The target was RuvA, a subunit of the Holliday junction branch migration complex.

Target sequence: MPPPWQSATSTIPRPTTSKCGNRSMVSTLISSISGTLRGVGADWVDVAVGGVTFRISVPDTSVNSIGRVGEPLRLHTSLQVREDSLILYGFLTEDERQTFDTLLNISGIGPRLALAMLARFSPQSLVQTVEEGDTKTLSAVPGIGRRTASRIVLELKGKLDLDFADGRGSAPDSELVDALTALGYGDNEAREALSRTASNGQSEEDRIRAALEYLAGE

Starting minibinder: GPDTIELDGLEEEPPGVPASMDLYIDADFLDSIPEDGTEEENVTLDLEDKDGRKYKMEIKVRVTRKADDDDDDTFKVEQRIRIYPDPDDDDN

Predicted complex (target, then binder):
């Protein structure tokens, strides 16, 4: 049996958010939202699901890749459950969503700063920057000073479960796709082959070999 | 841009202040509501926590159109939200 409804009233206009919200209850829930794109702003999108449109905060560089108003859109979302509010943050890839949630575990990193980081870093480039200890590059993000950048490097080491295991000397997938298309395969079939044969710990040569065996194997 | 909606607050709140979301209501949906009518939309989202436990989030939005003598209709928006463990999840 579902629990009783909780009700709230939307009001406009509303300027305020509490910055130093040590009194706020925060929980993170993972979702995805599929709907129709209704609007695009500088760092948000409106996605209609049924008769309800959600405004979802996104990295400001993601808006260029969101698509066209009226078209379907799926976002990987992080729902931040606070005492007084439910706030949706959205990402084009699951890796971005996972990185966002990991960043929020770092003391001093709130959702807005995490979005600013993902506007400047892909998950993969953030991993590389952290592995290299490049606090200078991190502190170029507005709101990140030297002390915060050092904390990010220290705390993220070993916490991002993305391409860390296969990031040692690995080329980006686009370079591997380029290699396969240079051999005469189509772009889509090259991407599928690389995805289907990916495994932990592969070298670039092993990834290409496995993809070629997949493409040739029937 | 989306249409601006004037909202009246609800006075009664249940014990335990409910969370709210910033929601936007499509102008086409607002136009579909008869004068002095009420329409209701329900949205269900599938959620999970970091441990893989699954939850449902149900959102009910009720919009009442309050007709006025001049084309100054106002809309009352009531938002009801509940988050609960998914009854079909083996871990619940």
């Amino acid at each position: 049996m579902p629990p009783p409804w909780q009700s709230a009233t939307s009001t406009i206009p509303r300027p305020t958010t509490s910055k130093c919200g040590n009194r706020s209850m925060v929980s993170t829930l993972i979702s995805s939202i599929s709907g129709t794109l209704r609007g695009v702003g500088a760092d948000w999108v409106d996605v209609a699901v049924g008769g309800v449109t959600f405004r979802i905060s996104v990295p400001d560089t993601s808006v260029n890749s969101i698509g066209r108003v009226g078209e379907p859109l799926r976002l990987h979302t992080s729902l931040q459950v606070r005492e007084d509010s439910l706030i949706l943050y959205g990402f084009l890839t699951e890796d971005e969503r996972q990185t966002f949630d990991t960043l929020l575990n770092i003391s001093g990193i709130g959702p807005r700063l995490a979005l600013a980081m993902l506007a400047r870093f892909s998950p993969q480039s953030l991993v590389q920057t952290v592995e290299e200890g490049d606090t200078k590059t991190l502190s170029a993000v507005p709101g990140i000073g030297r002390r915060t950048a050092s904390r990010i490097v220290l705390e993220l080491k070993g916490k991002l479960d993305l391409d860390f295991a296969d990031g040692r000397g690995s080329a980006p997938d686009s370079e591997l796709v380029d290699a396969l298309t240079a051999l005469g395969y189509g772009d889509n079939e090259a991407r599928e082959a690389l995805s289907r044969t990916a495994s932990n710990g592969q070298s670039e040569e092993d990834r290409i070999r496995a993809a070629l065996e997949y493409l040739a194997g029937e | 841009g989306p249409d601006t909606i004037e909202l009246d607050g609800l006075e009664e709140e249940p014990p335990g202040v409910p969370a709210s979301m910033d929601l936007y209501i499509d102008a086409d949906f607002l136009d579909s509501i008869p004068e002095d009518g009420t329409e209701e939309e329900n949205v269900t989202l599938d959620l999970e926590d970091k441990d893989g436990r699954k939850y449902k989030m149900e959102i009910k939005v009720r919009v009442t159109r309050k007709a006025d003598d001049d084309d100054d209709d106002t809309f009352k928006v009531e938002q009801r939200i509940r988050i609960y463990p998914d009854p079909d999840d083996d871990d619940n």

All structures, and all judgments of whether a swap helped binding, were computed rather than measured.

For the design with Pro18→Glu, Ser20→Val and Met21→Leu, predicted affinity was much lower than for the starting sequence, the first reference. Pro18 had touched target Ser7, Ser20 had hydrogen-bonded to target Asp84 and Leu86, and Met21 had lain against target Phe54, Leu86 and Leu88. The variant could not be placed reliably, but valine's lack of a hydroxyl and leucine's shorter reach may have mattered.

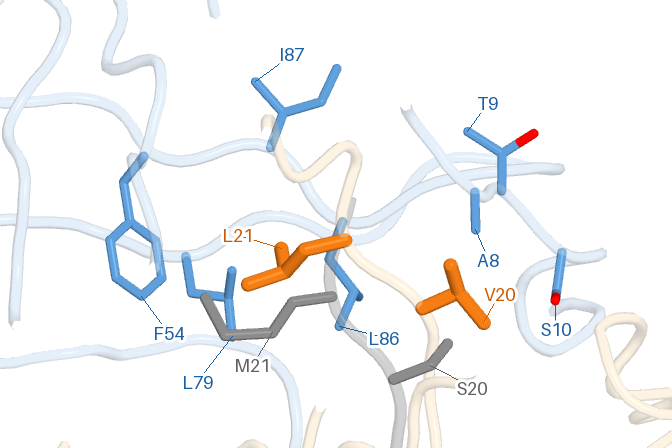
Ser20→Val and Met21→Leu near target Phe54, Leu79 and Leu86, with old side chains gray, new ones orange and target residues blue. Throughout, dashed lines are the polar contacts of just the one model drawn; the discussion ignores those that don't recur across predictions.

Compared with the reference, the binder carrying Glu13→Tyr, Leu47→Trp, Glu48→Val and Glu58→Trp showed a large predicted loss of affinity. Leu47 had rested on target Leu29, Ser31 and Leu79, Glu48 had paired backbones with target Ile30, and Glu58 had met target Trp5. Tryptophan may have been too bulky at 47, though no dependable pose emerged to show it.

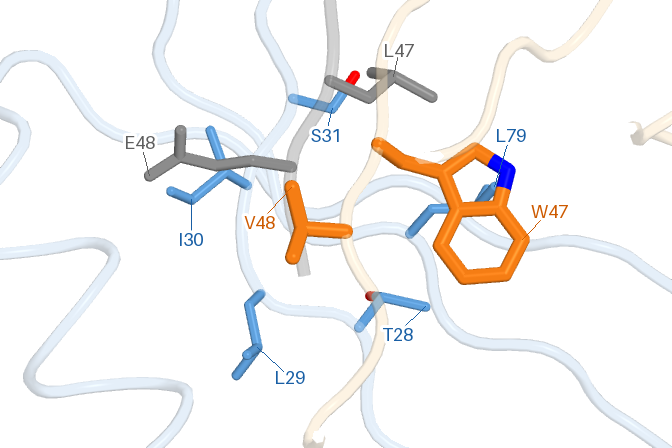
Leu47→Trp and Glu48→Val beside target Leu29, Ile30, Ser31 and Leu79.

Ile5→Val, Arg80→Phe and Ile81→Tyr left a much weaker predicted binder, with an uncertain pose. Arg80 had lain along target Trp5 and Ser7, while Ile81 had paired with target Gln6 and touched target Leu86. Two rigid rings may have fitted this strand poorly.

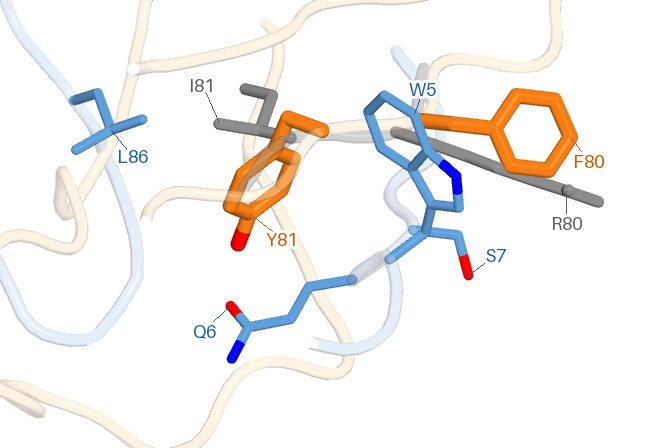
Ile81→Tyr and Arg80→Phe, overlaid on the earlier pose, near target Trp5, Gln6, Ser7 and Leu86.

With Leu10→Arg, Ala19→Val and Leu45→His, predicted affinity fell far below the reference. Ala19 had sat against target Leu86, and Leu45 against target Ile33. The new contacts were unresolved, but polar histidine was plausibly a poor partner for isoleucine.

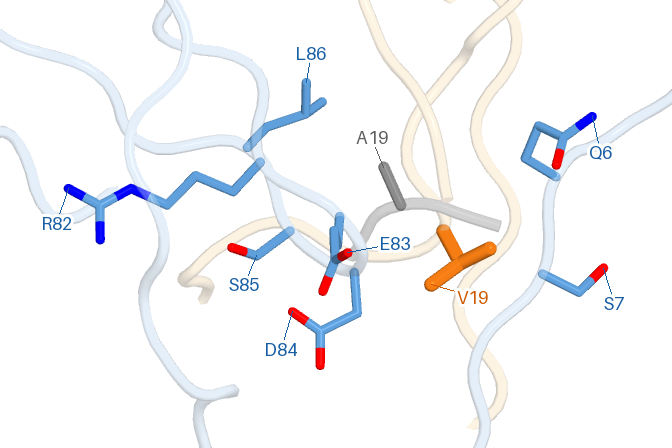
Ala19→Val near target Asp84, Ser85 and Leu86.

Relative to the reference, Leu10→His, Tyr24→Glu, Asp26→Asn and Met57→Glu brought a predicted loss of affinity. The binding mode became unclear. Neutral asparagine could not keep Asp26's salt bridge to target Arg38, and glutamate put a charge where Met57 had met target Leu79. Either could have contributed.

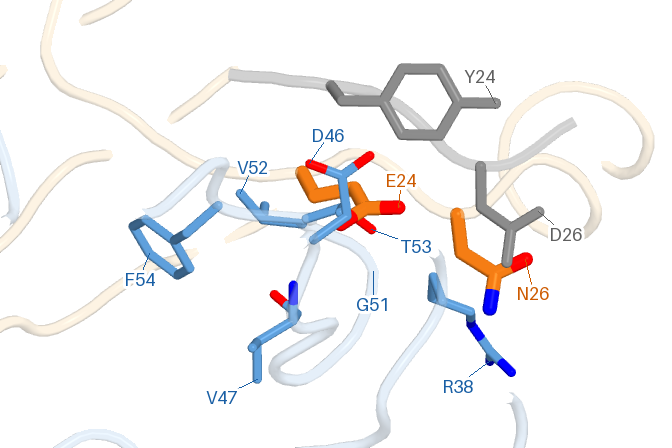
Tyr24→Glu and Asp26→Asn, overlaid on the earlier pose, near target Arg38 and Thr53.

Leu23→Met, Leu47→Ile, Glu58→Val and Tyr84→Asn gave a weaker predicted binder that lacked a trustworthy pose. Leu23 had covered target Val52 and Phe54, and Tyr84 had rested on target Pro2 and Pro3. Losing that ring, or reshaping the hydrophobic side chains at 23 and 47, may have loosened the fit.

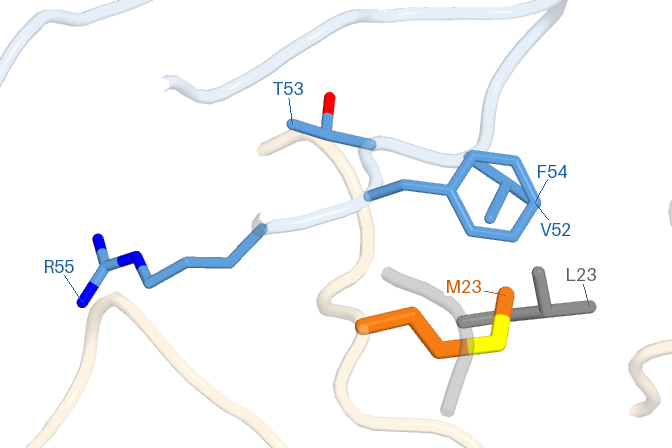
Leu23→Met beside target Val52 and Phe54.

For Phe29→Glu, Glu58→Ile, Lys60→Phe and Arg82→Phe, predicted affinity was much lower. Binder residues 58, 60 and 82 had all touched target Trp5, and Arg82 had also hydrogen-bonded to the backbone of target Pro3. Phenylalanine could not make that bond, although the unsettled model left the cause open.

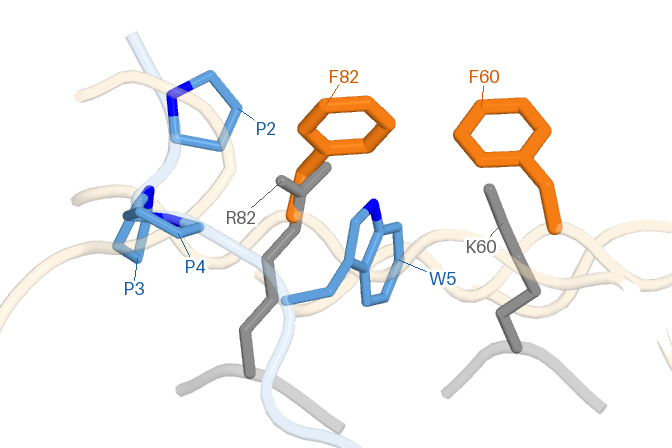
Arg82→Phe and Lys60→Phe, overlaid on the earlier pose, near target Pro3 and Trp5.

Against the reference, the design carrying Glu41→Met, Glu48→Lys, Ile59→Asn and Arg80→Lys showed a steep predicted drop in affinity. No reliable arrangement was found. Ile59 had leaned on target Phe54, so a polar amide there was one plausible cost.

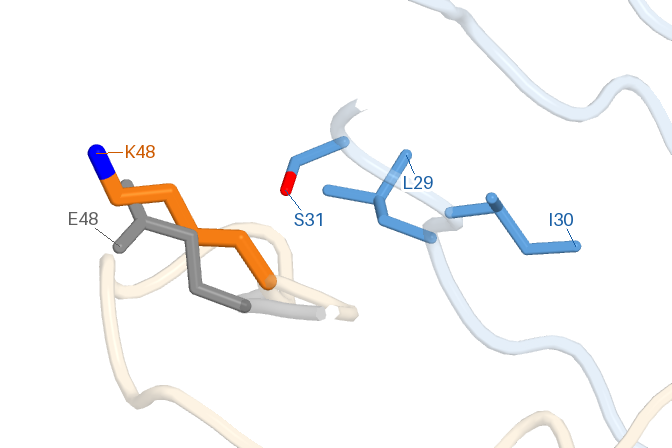
Glu48→Lys beside target Leu29, Ile30 and Ser31.

Glu41→His, Lys50→Arg, Tyr55→Leu and Lys60→Thr left an about equally good binder in the prediction. In a shifted pose, His41 hydrogen-bonded to the backbone of target Gly50 and touched target Val52, where Glu41 had met target Gly51. Arg50 grazed target Asn105, Leu55 kept little of tyrosine's contact with target Leu29, and position 60 lost target Trp5. Gains and losses may have cancelled, and the reference stayed.

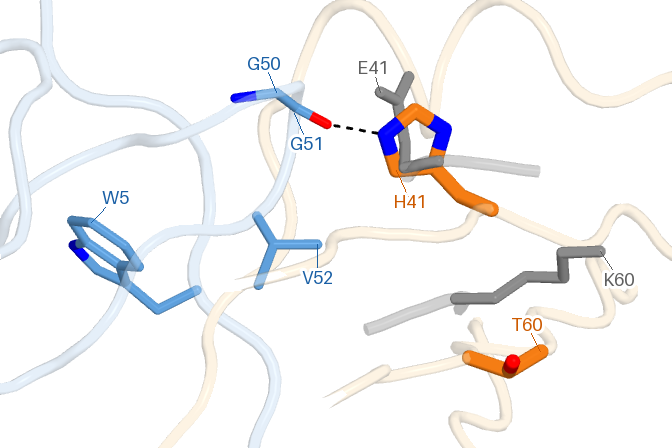
Glu41→His and Lys60→Thr with target Trp5, Gly50, Gly51 and Val52.

With Ser20→Gly, Asp49→Val and Arg80→Lys, predicted affinity was far lower and the pose indeterminate. Asp49 had only skimmed target Thr28 to Ile30. Glycine may have loosened the loop that bonded to target Asp84 and Leu86, though Arg80→Lys had now appeared in two weaker designs.

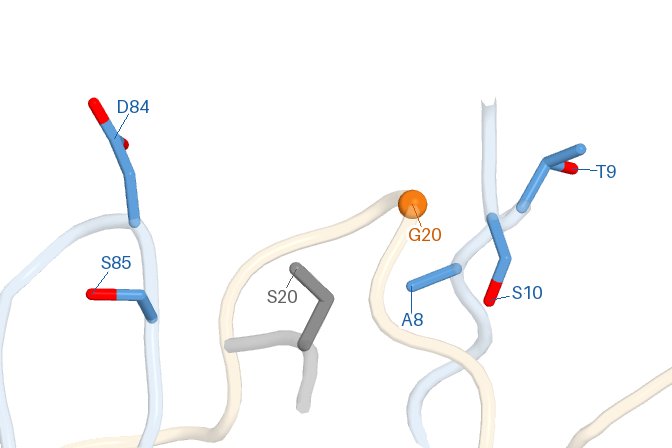
Ser20→Gly, overlaid on the earlier pose, near target Asp84 and Ser85.

Compared with the reference, the binder carrying Pro14→Glu, Lys76→Tyr and Glu78→Tyr showed a large predicted gain in affinity. The swapped residues' contacts did not explain it: Tyr76 brushed target Thr11, and the other two held no lasting contact. The pose moved, however, and binder Asp26 gained hydrogen bonds to target Gly51 and Thr53, while Leu47 lost target Ser31 and Met57 lost target Leu79. The benefit may therefore have been indirect. This design became the reference.

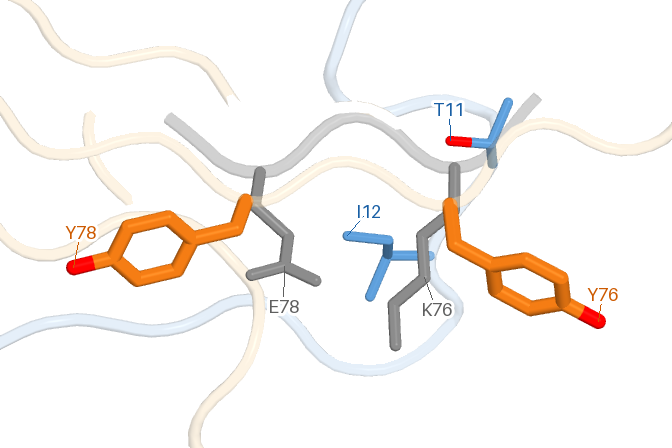
Glu78→Tyr and Lys76→Tyr near target Thr11 and Ile12, with the old binder overlaid on the new pose.

Gly9→Leu, Gly16→His and Ser20→Asn left predicted binding about as strong as before. Positions 9 and 16 still had no stable partner. As the pose shifted, position 20 traded bonds to target Asp84 for backbone pairing with target Leu86, apparently an even exchange. The swaps were not kept.

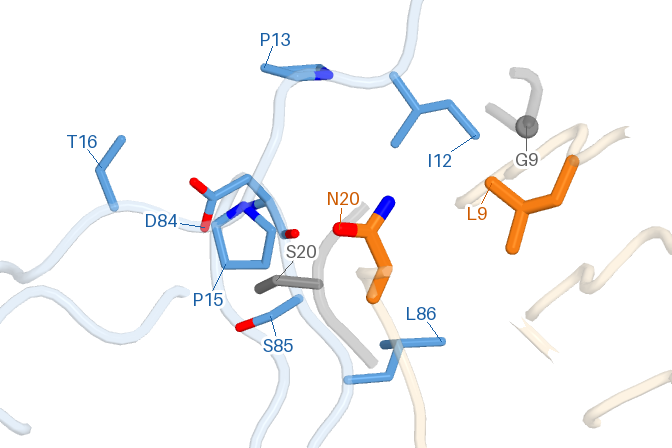
Ser20→Asn and Gly9→Leu with target Ile12, Pro13, Asp84 and Leu86.

For Asp46→Arg, Ile59→Met and Tyr76→His, predicted affinity was much lower, and the binder's placement was doubtful. Asp46 had hydrogen-bonded through its backbone to target Ser31, and Ile59 had touched target Phe54. Both replacements tried at 59 gave up a β-branched, strand-favoring side chain, though neither was tested alone.

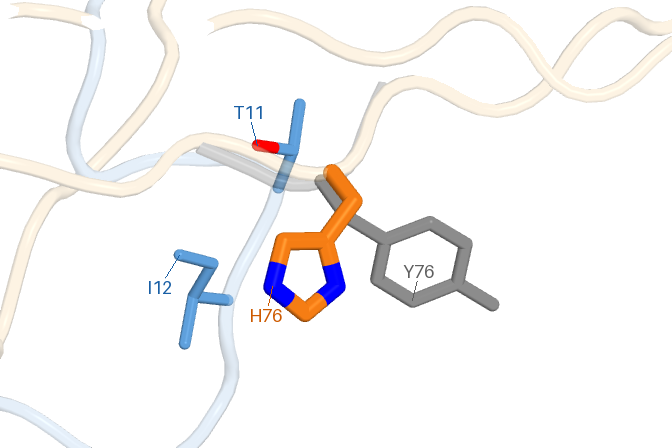
Tyr76→His, overlaid on the earlier pose, near target Thr11 and Ile12.

Relative to the reference, Leu7→Val, Tyr24→Gln and Glu48→Met produced a large predicted loss of affinity. Leu7 had reached target Leu86, while Tyr24 had touched target Trp5, Ser7 and Arg55 and paired with target Thr53. Valine may have fallen short at 7, but the model was too uncertain to tell.

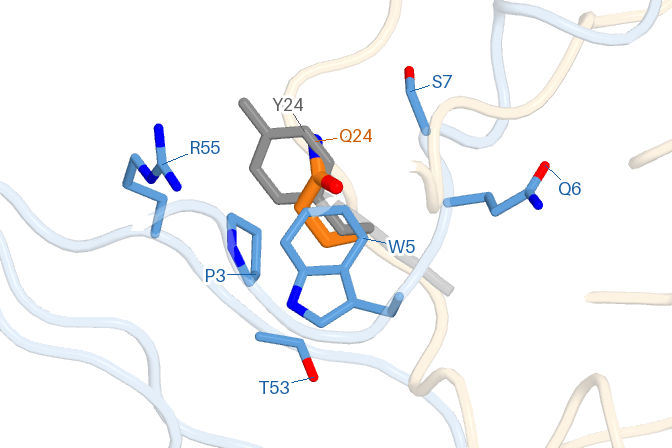
Tyr24→Gln, overlaid on the earlier pose, near target Trp5, Ser7, Thr53 and Arg55.

Leu7→Phe, Met21→Asn and Phe29→Val made a much weaker predicted binder with no well-defined pose. Met21 had nestled among target Phe54, Leu86 and Leu88, a nonpolar patch that a short amide would probably cover poorly. As with Met21→Leu, the accompanying swaps prevented a firm attribution.

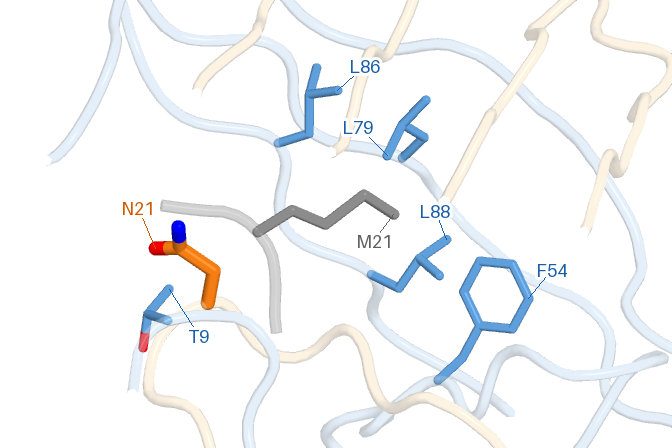
Met21→Asn, overlaid on the earlier pose, near target Phe54, Leu86 and Leu88.

With Ile25→Ala, Leu45→Phe, Lys50→His and Tyr55→Thr, predicted affinity was again far lower. Leu45 had contacted target Ile33 and Phe54, and Tyr55 had covered target Leu29. The complex was unresolved, but a ring at 45 may have fitted badly, as with histidine earlier, and threonine offered less surface at 55.

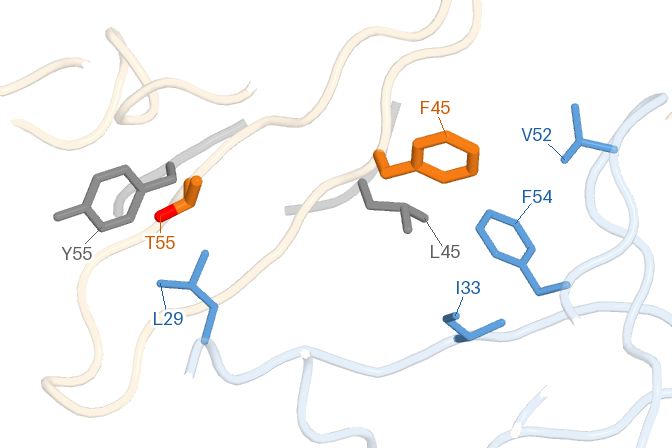
Leu45→Phe and Tyr55→Thr, overlaid on the earlier pose, near target Leu29, Ile33 and Phe54.

Against the reference, the design carrying Gly9→Glu, Ser20→Asn, Tyr24→Ser and Leu47→Phe showed a predicted gain in affinity. In the shifted pose, Phe47 kept leucine's contacts with target Leu29 and Leu79 and added target Ile30 and Ser31. Ser24 lost tyrosine's side-chain contacts but still paired with target Thr53, Asn20 paired with target Leu86, and Glu9 found no regular partner. Broader coverage by Phe47 was a likely contributor, though not isolated. This became the reference.

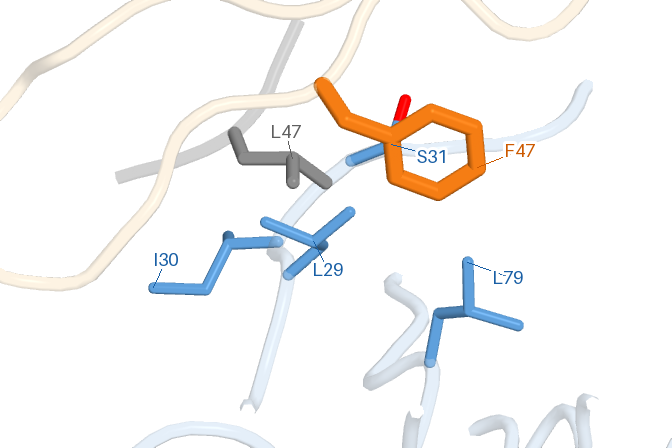
Leu47→Phe against target Leu29, Ile30, Ser31 and Leu79.

Leu23→Phe, Phe47→Leu and Val61→Ile left a much weaker predicted binder. The pose moved, and Leu47 gave up target Ile30 and Ser31. Phe23 met the same target Val52 and Phe54 as leucine had, and Ile61 pressed more fully on target Val52. This supported phenylalanine at 47, although crowding around target Val52 could also have hurt. The reference stayed.

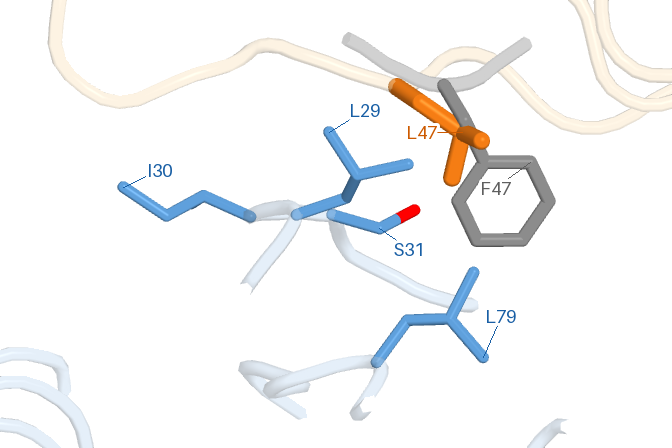
Phe47→Leu against target Leu29, Ile30, Ser31 and Leu79.

The best design carried Gly9→Glu, Pro14→Glu, Ser20→Asn, Tyr24→Ser, Leu47→Phe, Lys76→Tyr and Glu78→Tyr. It had a confidently modelled interface and was predicted to bind far better than the start.

Final sequence: GPDTIELDELEEEEPGVPANMDLSIDADFLDSIPEDGTEEENVTLDFEDKDGRKYKMEIKVRVTRKADDDDDDTFYVYQRIRIYPDPDDDDN

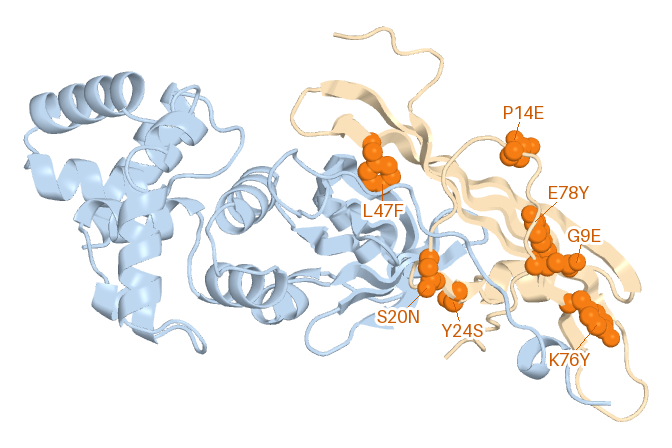
The final complex, with the target pale blue, the binder pale orange and side chains that differ from the start as orange spheres.

The predictions favored a binder that paired its backbone with the target's strands: binder positions 20, 22, 24, 26 and 48 bonded to target Leu86, Arg55, Thr53, Gly51 and Ile30, respectively. Small polar side chains sufficed at 20 and 24, and acidic Asp26 and Asp28 complemented target Arg38.

Hydrophobic side chains carried most of the rest. Binder Met21 covered target Phe54, Leu86 and Leu88, aliphatic Leu23, Val43, Leu45 and Ile59 covered the surface formed by target Ile33, Val49, Val52 and Phe54, and aromatic Phe47 and Tyr55 met target Leu29. Tyrosines at 76 and 78 came with the largest gain, for reasons that stayed unclear.

Since every swap was made alongside others, the warnings were tentative. The predictions disfavored designs with polar residues at binder positions 21, 45 or 59, rings at 23 or 45, tryptophan at 47, or no negative charge at 26.